# Fitting a minibinder to an IstB-like ATP-binding protein

How does a binder cover a surface that is both greasy and charged? This site on an IstB-like ATP-binding protein domain-containing protein from Prevotellaceae mixes aromatic and aliphatic side chains, which favor burial, with basic and acidic ones, which need water or a polar partner.

Target sequence: MEVKDQSVFADVEKKEIFSIKIEDANGLLMRGLKFFTGEDAQWAPEYDEISDWLTDNKHKGLLCYGQCGRGKSLICEKIMPNIFRYYLRKNLIKFDGYEINDKRQLLRDCECSILIDDFGVEDVGKIYGETHNVFEEVVSLAEKRHQMLLLTTNLTLDEICDKYGERTLDRLRYLTRPVLFTGESFRK

Starting binder, 66 residues forming two helices: EDELERILLEVMRQLEEGVDVFREFLREVIGKADPEPPIEEYEELIDELIFEFEAILRRSRRRRRR

Predicted complex (target, then binder):
């Protein structure tokens, strides 16, 4: 007997990624930045895109990408889990990108919202001598499940295509809103 | 099986650590914007978050016993 239809982790009847509509998302994000980095936190232009996403995500997750990571992990790893908890009453389960091949089964079983921080650094997984890419599998499952994904990477979109293939990039464009981060790393 | 349970227990531990940060976030970020956050809803929310991880663990244990 499956207990999945009684689980708070599964929306077995959902047909789209859940909606986020937060009032004053700009103020919320700025206060979150100050909480984690201090009163001298500064607003980068790409944070306007993050604020727009929090205001109305249009049923998409979030893909923060770019070679310089001015705040990608800060926003996705530090700020967003707390926003999800309070405003959405949802867990955002974090995985570091380079560990995802070691955690394949947990990623396959996790139907909650998922954060993968810094994907693109993982080694290609091996199962019985076969090459296997867990990231591509996670993206494919998220499409089938209408699962909320938050993703960060230092790769460009072309590099994502080269590494994971055109089909996976197409799925990411369907599942997420891409936000390019271009600032210098100033942390930290 | 035992590896899956260990991974789920570690994720649960991460949630418990995040709960302390979340309490501080509520006080410093939410409470300063809305000084009357409902206390009973806070405790209920924390219980819901913990329950999600416990449900994953119980499901894993049932699959192993089959």
């Amino acid at each position: 007997m499956e207990v999945k239809d009684q689980s708070v982790f599964a929306d077995v009847e959902k047909k789209e990624i859940f909606s986020i509509k937060i009032e004053d998302a700009n103020g919320l994000l700025m206060r979150g930045l100050k909480f984690f980095t201090g009163e001298d936190a500064q607003w980068a232009p790409e944070y306007d895109e993050i604020s727009d996403w929090l205001t109305d995500n249009k049923h998409k997750g979030l893909l923060c990408y770019g070679q310089c990571g001015r705040g990608k992990s800060l926003i996705c790893e530090k700020i967003m889990p707390n926003i999800f908890r309070y405003y959405l009453r949802k867990n955002l389960i974090k995985f570091d990108g380079y560990e995802i091949n070691d955690k394949r089964q947990l990623l396959r079983d996790c139907e909650c919202s998922i954060l993968i921080d810094d994907f693109g650094v993982e080694d290609v997984g091996k199962i019985y001598g076969e090459t296997h890419n867990v990231f591509e599998e996670v993206v494919s499952l998220a499409e089938k499940r209408h699962q909320m994904l938050l993703l960060t990477t230092n790769l460009t979109l072309d590099e994502i295509c080269d590494k994971y293939g055109e089909r996976t990039l197409d799925r990411l464009r369907y599942l997420t809103r891409p936000v390019l981060f271009t600032g210098e790393s100033f942390r930290k | 099986e035992d590896e899956l349970e260990r991974i789920l227990l570690e994720v649960m531990r991460q949630l418990e650590e995040g709960v302390d940060v979340f309490r501080e976030f509520l006080r410093e970020v939410i409470g300063k914007a809305d000084p009357e956050p409902p206390i009973e809803e806070y405790e209920e929310l924390i219980d819901e978050l913990i329950f999600e991880f416990e449900a994953i663990l119980r499901r894993s244990r049932r699959r192993r016993r089959r």

All structures and binding outcomes here are computed by a model, and none is measured in an assay. Each candidate is compared with the best design so far, called the reference. Substitutions are always in the binder.

## E24→D

E24, in the binder's first helix, lies against target F35. Is the aspartate candidate predicted to bind more tightly or more loosely than the starting design?

Prediction: Far more loosely, with no reliable placement on the target, so the substitution is dropped. Aspartate keeps the charge but is one methylene shorter, and may offer the ring too little surface.

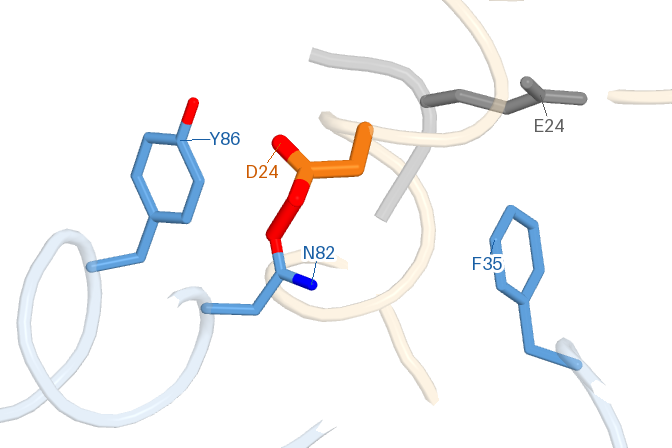
E24→D, with the old side chain in gray, the new one in orange, and target F35, N82 and Y86 in blue. Only one of the repeated predictions is pictured each time, with dashes for its possible hydrogen bonds; some don't hold up in repeat predictions, and the text doesn't count them.

## E28→L and E52→I

Binder E28 also touches target F35, while E52, in the second helix, hydrogen-bonds to target N91. True or false: these substitutions cost predicted binding.

Prediction: True, and heavily. No convincing complex forms, and the reference stands. Isoleucine's side chain cannot hydrogen-bond, but either substitution could be responsible.

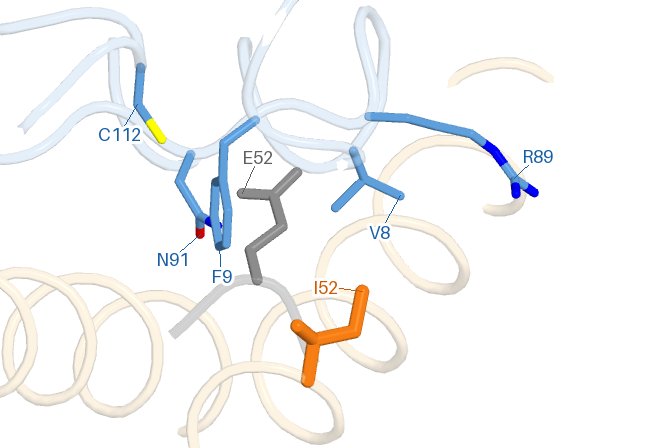
E52→I, overlaid on the earlier pose, near target R89, N91 and C112.

## I30→Y and R62→K

Binder I30 rests against target Y86 and Y87, whereas R62 has no lasting contact. How does modelled binding shift, if at all?

Prediction: Sharply downward, leaving the binder's position uncertain. Neither substitution is kept. Tyrosine may crowd the two target rings, though its effect is not isolated.

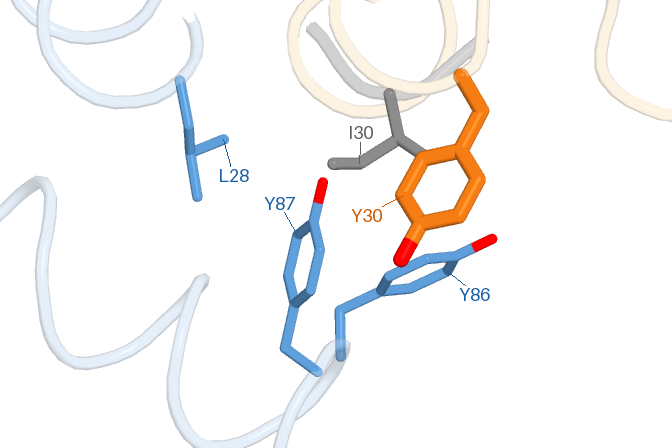
I30→Y beside target L28, Y86 and Y87.

## I56→T

I56, in the second helix, makes no consistent contact with the target. Would the threonine candidate be expected to beat the reference?

Prediction: Probably not; it falls far short and finds no dependable pose. The contacts do not explain this, although threonine's lower helix propensity might contribute.

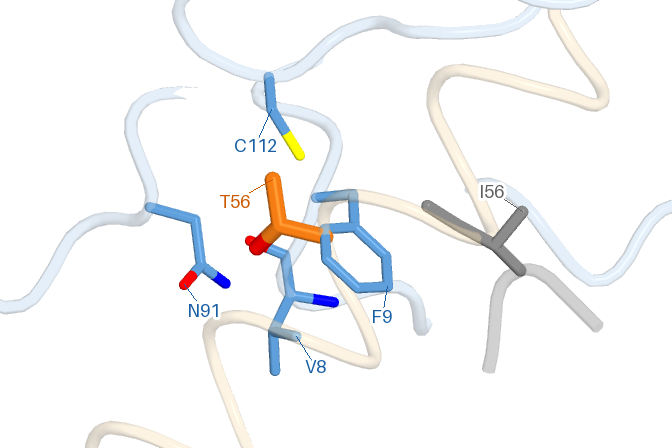
I56→T, overlaid on the earlier pose, near target V8, F9, N91 and C112.

## V29→I

Binder V29 touches target R31 and F35, and its backbone hydrogen-bonds to R31. Is isoleucine expected to gain or lose affinity?

Prediction: It is expected to lose a great deal, and is discarded. Without a trustworthy pose, one can only infer that the extra carbon may not fit where the backbone approaches so closely.

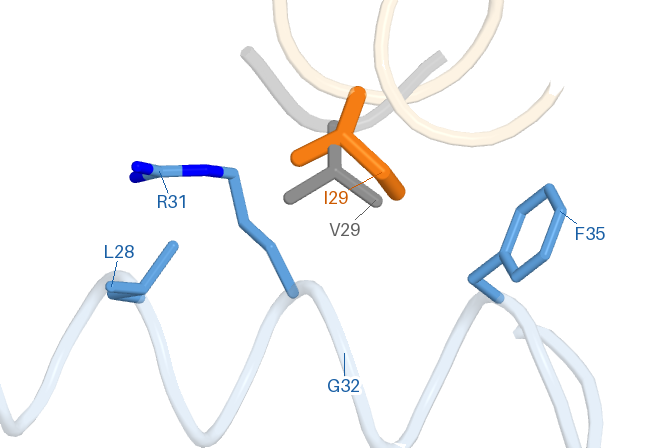
V29→I among target L28, R31, G32 and F35.

## R66→Q

R66 ends the binder and has no regular target partner. Is glutamine favorable or unfavorable for predicted binding?

Prediction: Neither; it looks neutral, and R66 stays. Glutamine is equally unengaged, as suits a loose terminus. Binder E52 gains a hydrogen bond to the backbone of target N91 without evident benefit.

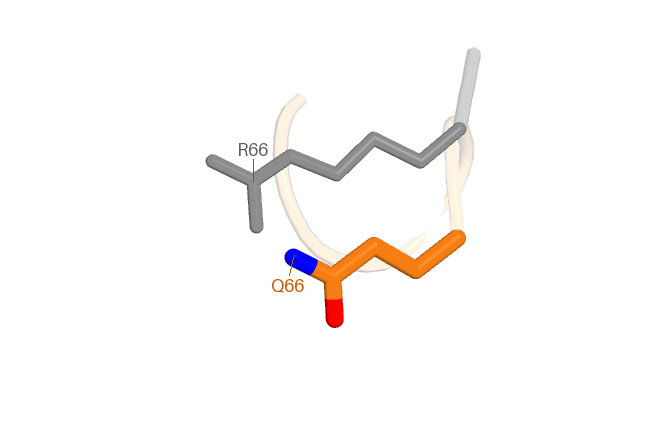
R66→Q, with the old binder overlaid on the new pose and no target residue near enough to draw.

## F22→W

F22, in the first helix, nestles against target N82, R85 and Y86. Does tryptophan make modelled binding tighter or looser?

Prediction: Much looser, so F22 stays. No clear binding arrangement emerges, perhaps because the fused rings overfill a space that suits a single ring.

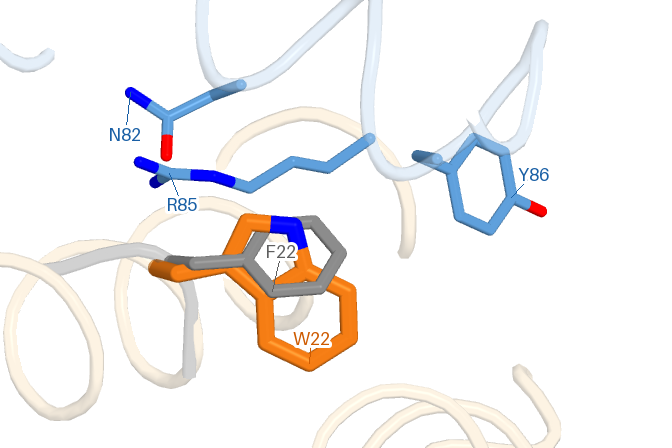
F22→W beside target N82, R85 and Y86.

## E48→Y

E48, in the second helix, forms a salt bridge with target R89. True or false: tyrosine costs predicted binding.

Prediction: True, a large amount, and the candidate is set aside. Its placement is unresolved. Neutral tyrosine cannot replace the charge pair, which may help anchor the starting pose.

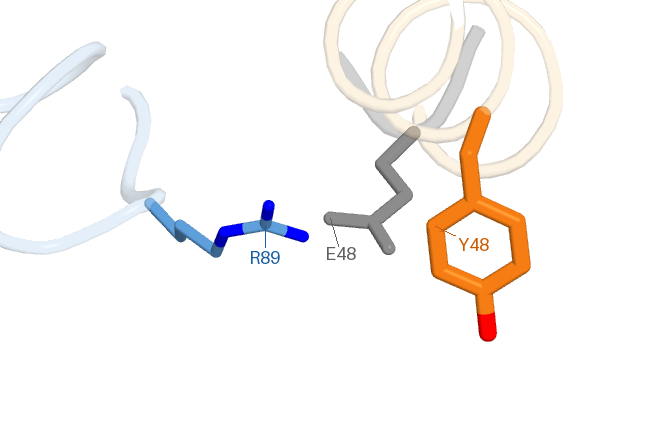
E48→Y, overlaid on the earlier pose, near target R89.

## I7→N

I7, early in the first helix, leans on target L106. Which way, if any, does asparagine move computed binding?

Prediction: Upward, and this candidate becomes the reference. The binder shifts, with N7 hydrogen-bonding to the backbone of target D102 and touching K103. Binder L4 now meets target L106, and binder E10 pairs with target K103, though near the like-charged E99. The E48 salt bridge disappears. The new polar contacts plausibly outweigh these costs, while L106 remains covered.

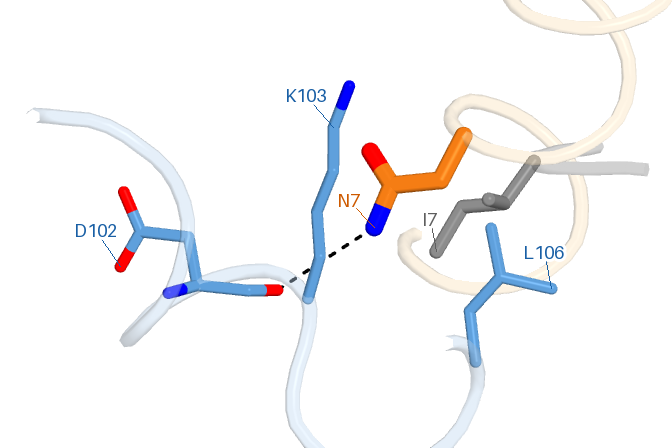
I7→N beside target D102, K103 and L106.

## L45→M

In this reference, binder L45 touches target R89 and K90, and its backbone hydrogen-bonds to target N91. Would methionine be expected to bind better?

Prediction: Most likely, yes, and it joins N7 in the reference. M45 keeps both packing partners but loses the hydrogen bond. Its flexible, unbranched chain may fit better along the carbon stems of arginine and lysine.

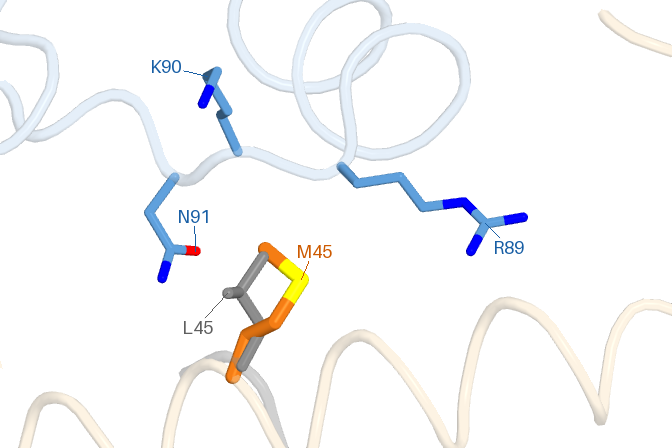
L45→M beside target R89, K90 and N91.

## V11→I

V11, in the first helix, contacts target I93. Is predicted affinity likely to rise or fall with isoleucine?

Prediction: Likely neither, so V11 remains. Isoleucine reaches target F95 and L106 as well as I93, suggesting spare room that there is little reward for filling.

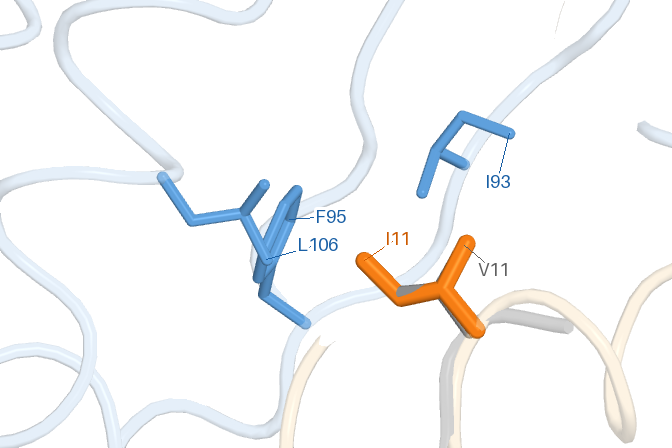
V11→I among target I93, F95 and L106.

## L8→A

Binder L8 sits against target L106. Is alanine favorable or unfavorable for modelled binding?

Prediction: Unfavorable, and L8 is retained. Alanine only grazes L106, so the loss probably reflects less buried hydrophobic surface.

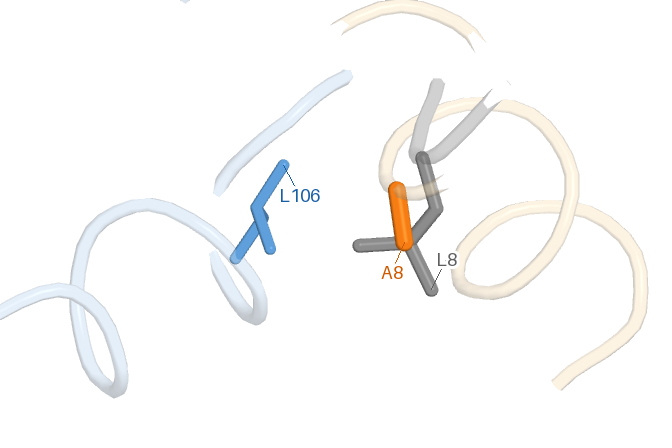
L8→A beside target L106.

## E24→R and D47→R

Binder E24 touches target F35, while D47, in the second helix, has no persistent partner. Is the double-arginine candidate predicted to bind more tightly or more loosely?

Prediction: More loosely, and the reference holds. R24 still meets F35, and R47 stays unengaged. Binder M45 gains contact with target R85, while binder V29 loses target G32. Added positive charge may suit this arginine-bearing site poorly, but neither substitution can be singled out.

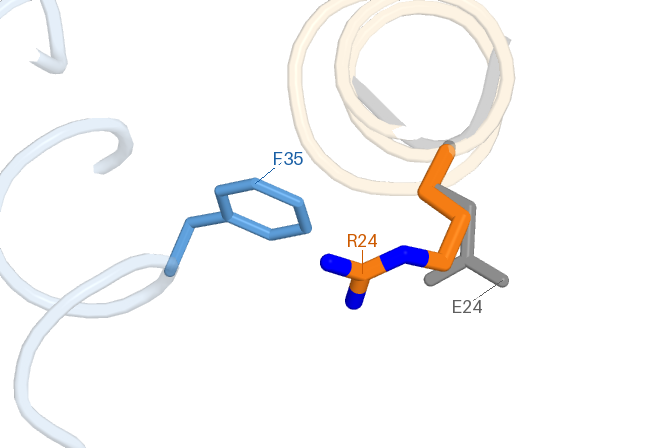
E24→R beside target F35.

## E1→M and P38→L

Binder E1 has no stable target contact, and P38, in the second helix, just brushes target Y86. True or false: this pair costs predicted binding.

Prediction: False; predicted binding improves, and both enter the reference. L38 now presses against Y86, while M1 remains free. Better coverage of the ring is a plausible cause, though neither substitution is tested alone.

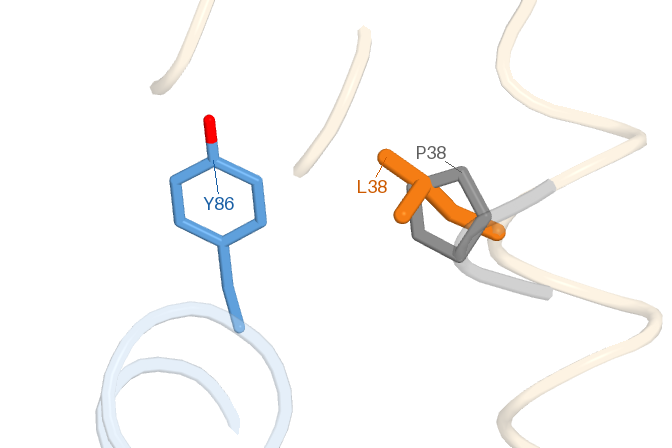
P38→L beside target Y86.

## F25→W

F25, in the first helix, contacts target F35 and N82. How does tryptophan shift computed binding?

Prediction: It hardly shifts, so F25 stays. W25 additionally touches target G32, F36, I79 and I83, and binder R63 forms a salt bridge with target D109. The contacts do not explain why this wider footprint brings no gain.

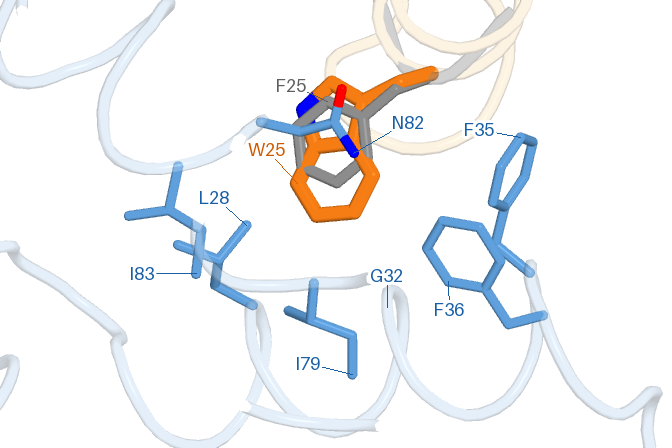
F25→W among target G32, F35, F36, I79, N82 and I83.

## F25→W and K32→I

Binder F25 touches target F35 and N82, and K32, in the connecting loop, touches target Y86. Would replacing both be expected to beat the reference?

Prediction: Probably not; they come out even, and neither substitution is adopted. W25 meets target F35, N82, I83 and Y86, while I32 keeps the Y86 contact. Lysine's carbon chain may already supply what isoleucine offers.

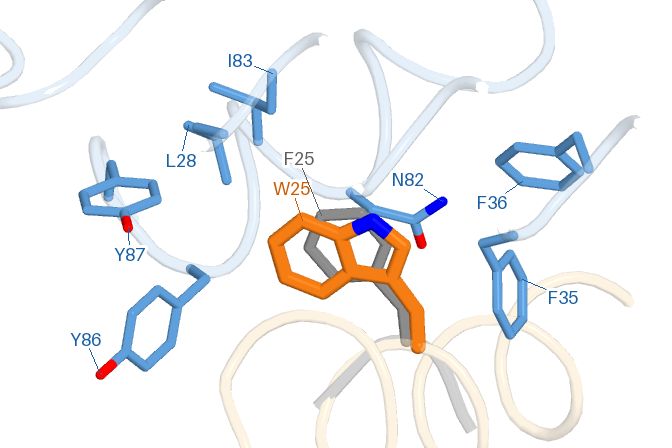
F25→W in the double substitution, among target F35, N82, I83 and Y86.

## F25→Y

Tyrosine adds a hydroxyl to the binder ring that meets target F35 and N82. Should predicted affinity rise or fall?

Prediction: Likely neither, and the reference is unchanged. Y25 keeps both partners, and binder F53 gains contact with target L106. Position 25 appears to accept any of these three aromatic side chains.

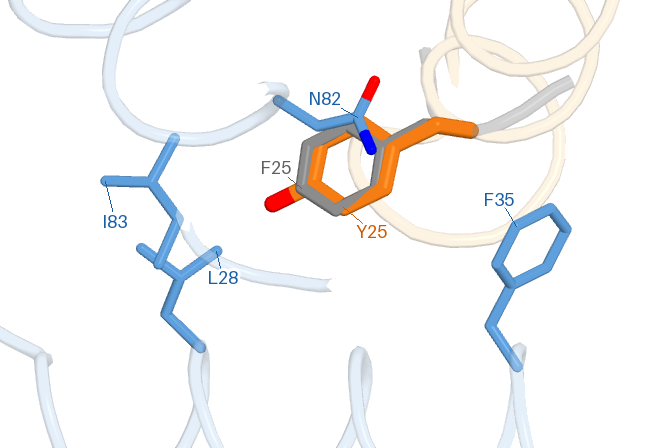
F25→Y among target L28, F35, N82 and I83.

## What the target wants

The best design carries E1→M, I7→N, P38→L and L45→M. It is predicted to bind far better than the start, with a confidently modelled interface.

Final sequence: MDELERNLLEVMRQLEEGVDVFREFLREVIGKADPEPLIEEYEEMIDELIFEFEAILRRSRRRRRR

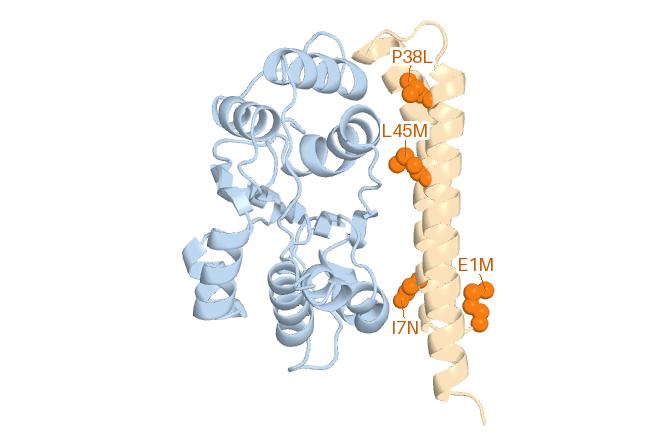
The final complex, with the target pale blue, the binder pale orange and the substituted side chains as orange spheres.

The predictions favor a closely fitted, largely hydrophobic first helix across target F35, F36, Y86 and Y87. In the binder, that means phenylalanine at 22, valine at 29, an aromatic ring at 25, glutamate rather than aspartate at 24, and probably isoleucine at 30. Earlier in that helix, they favor leucine at 8 against target L106, valine or isoleucine at 11, and asparagine at 7 to reach the target's backbone.

In the second helix, they favor flexible methionine at 45 along target R89 and K90, isoleucine over threonine at 56, and possibly leucine at 38 against target Y86. An acidic partner for target R89 also recurs, supplied by binder E48 at the start and E41 in the final design.

The predictions argue against enlarging binder residues 22 or 29, shrinking 8, or introducing arginine at both 24 and 47. They also disfavor making both 28 and 52 hydrophobic, or placing tyrosine at 48. All the largest losses arise in the starting design, however, and may not carry over to the shifted pose. Extra contacts alone, as at 11 and 25, bring no predicted gain.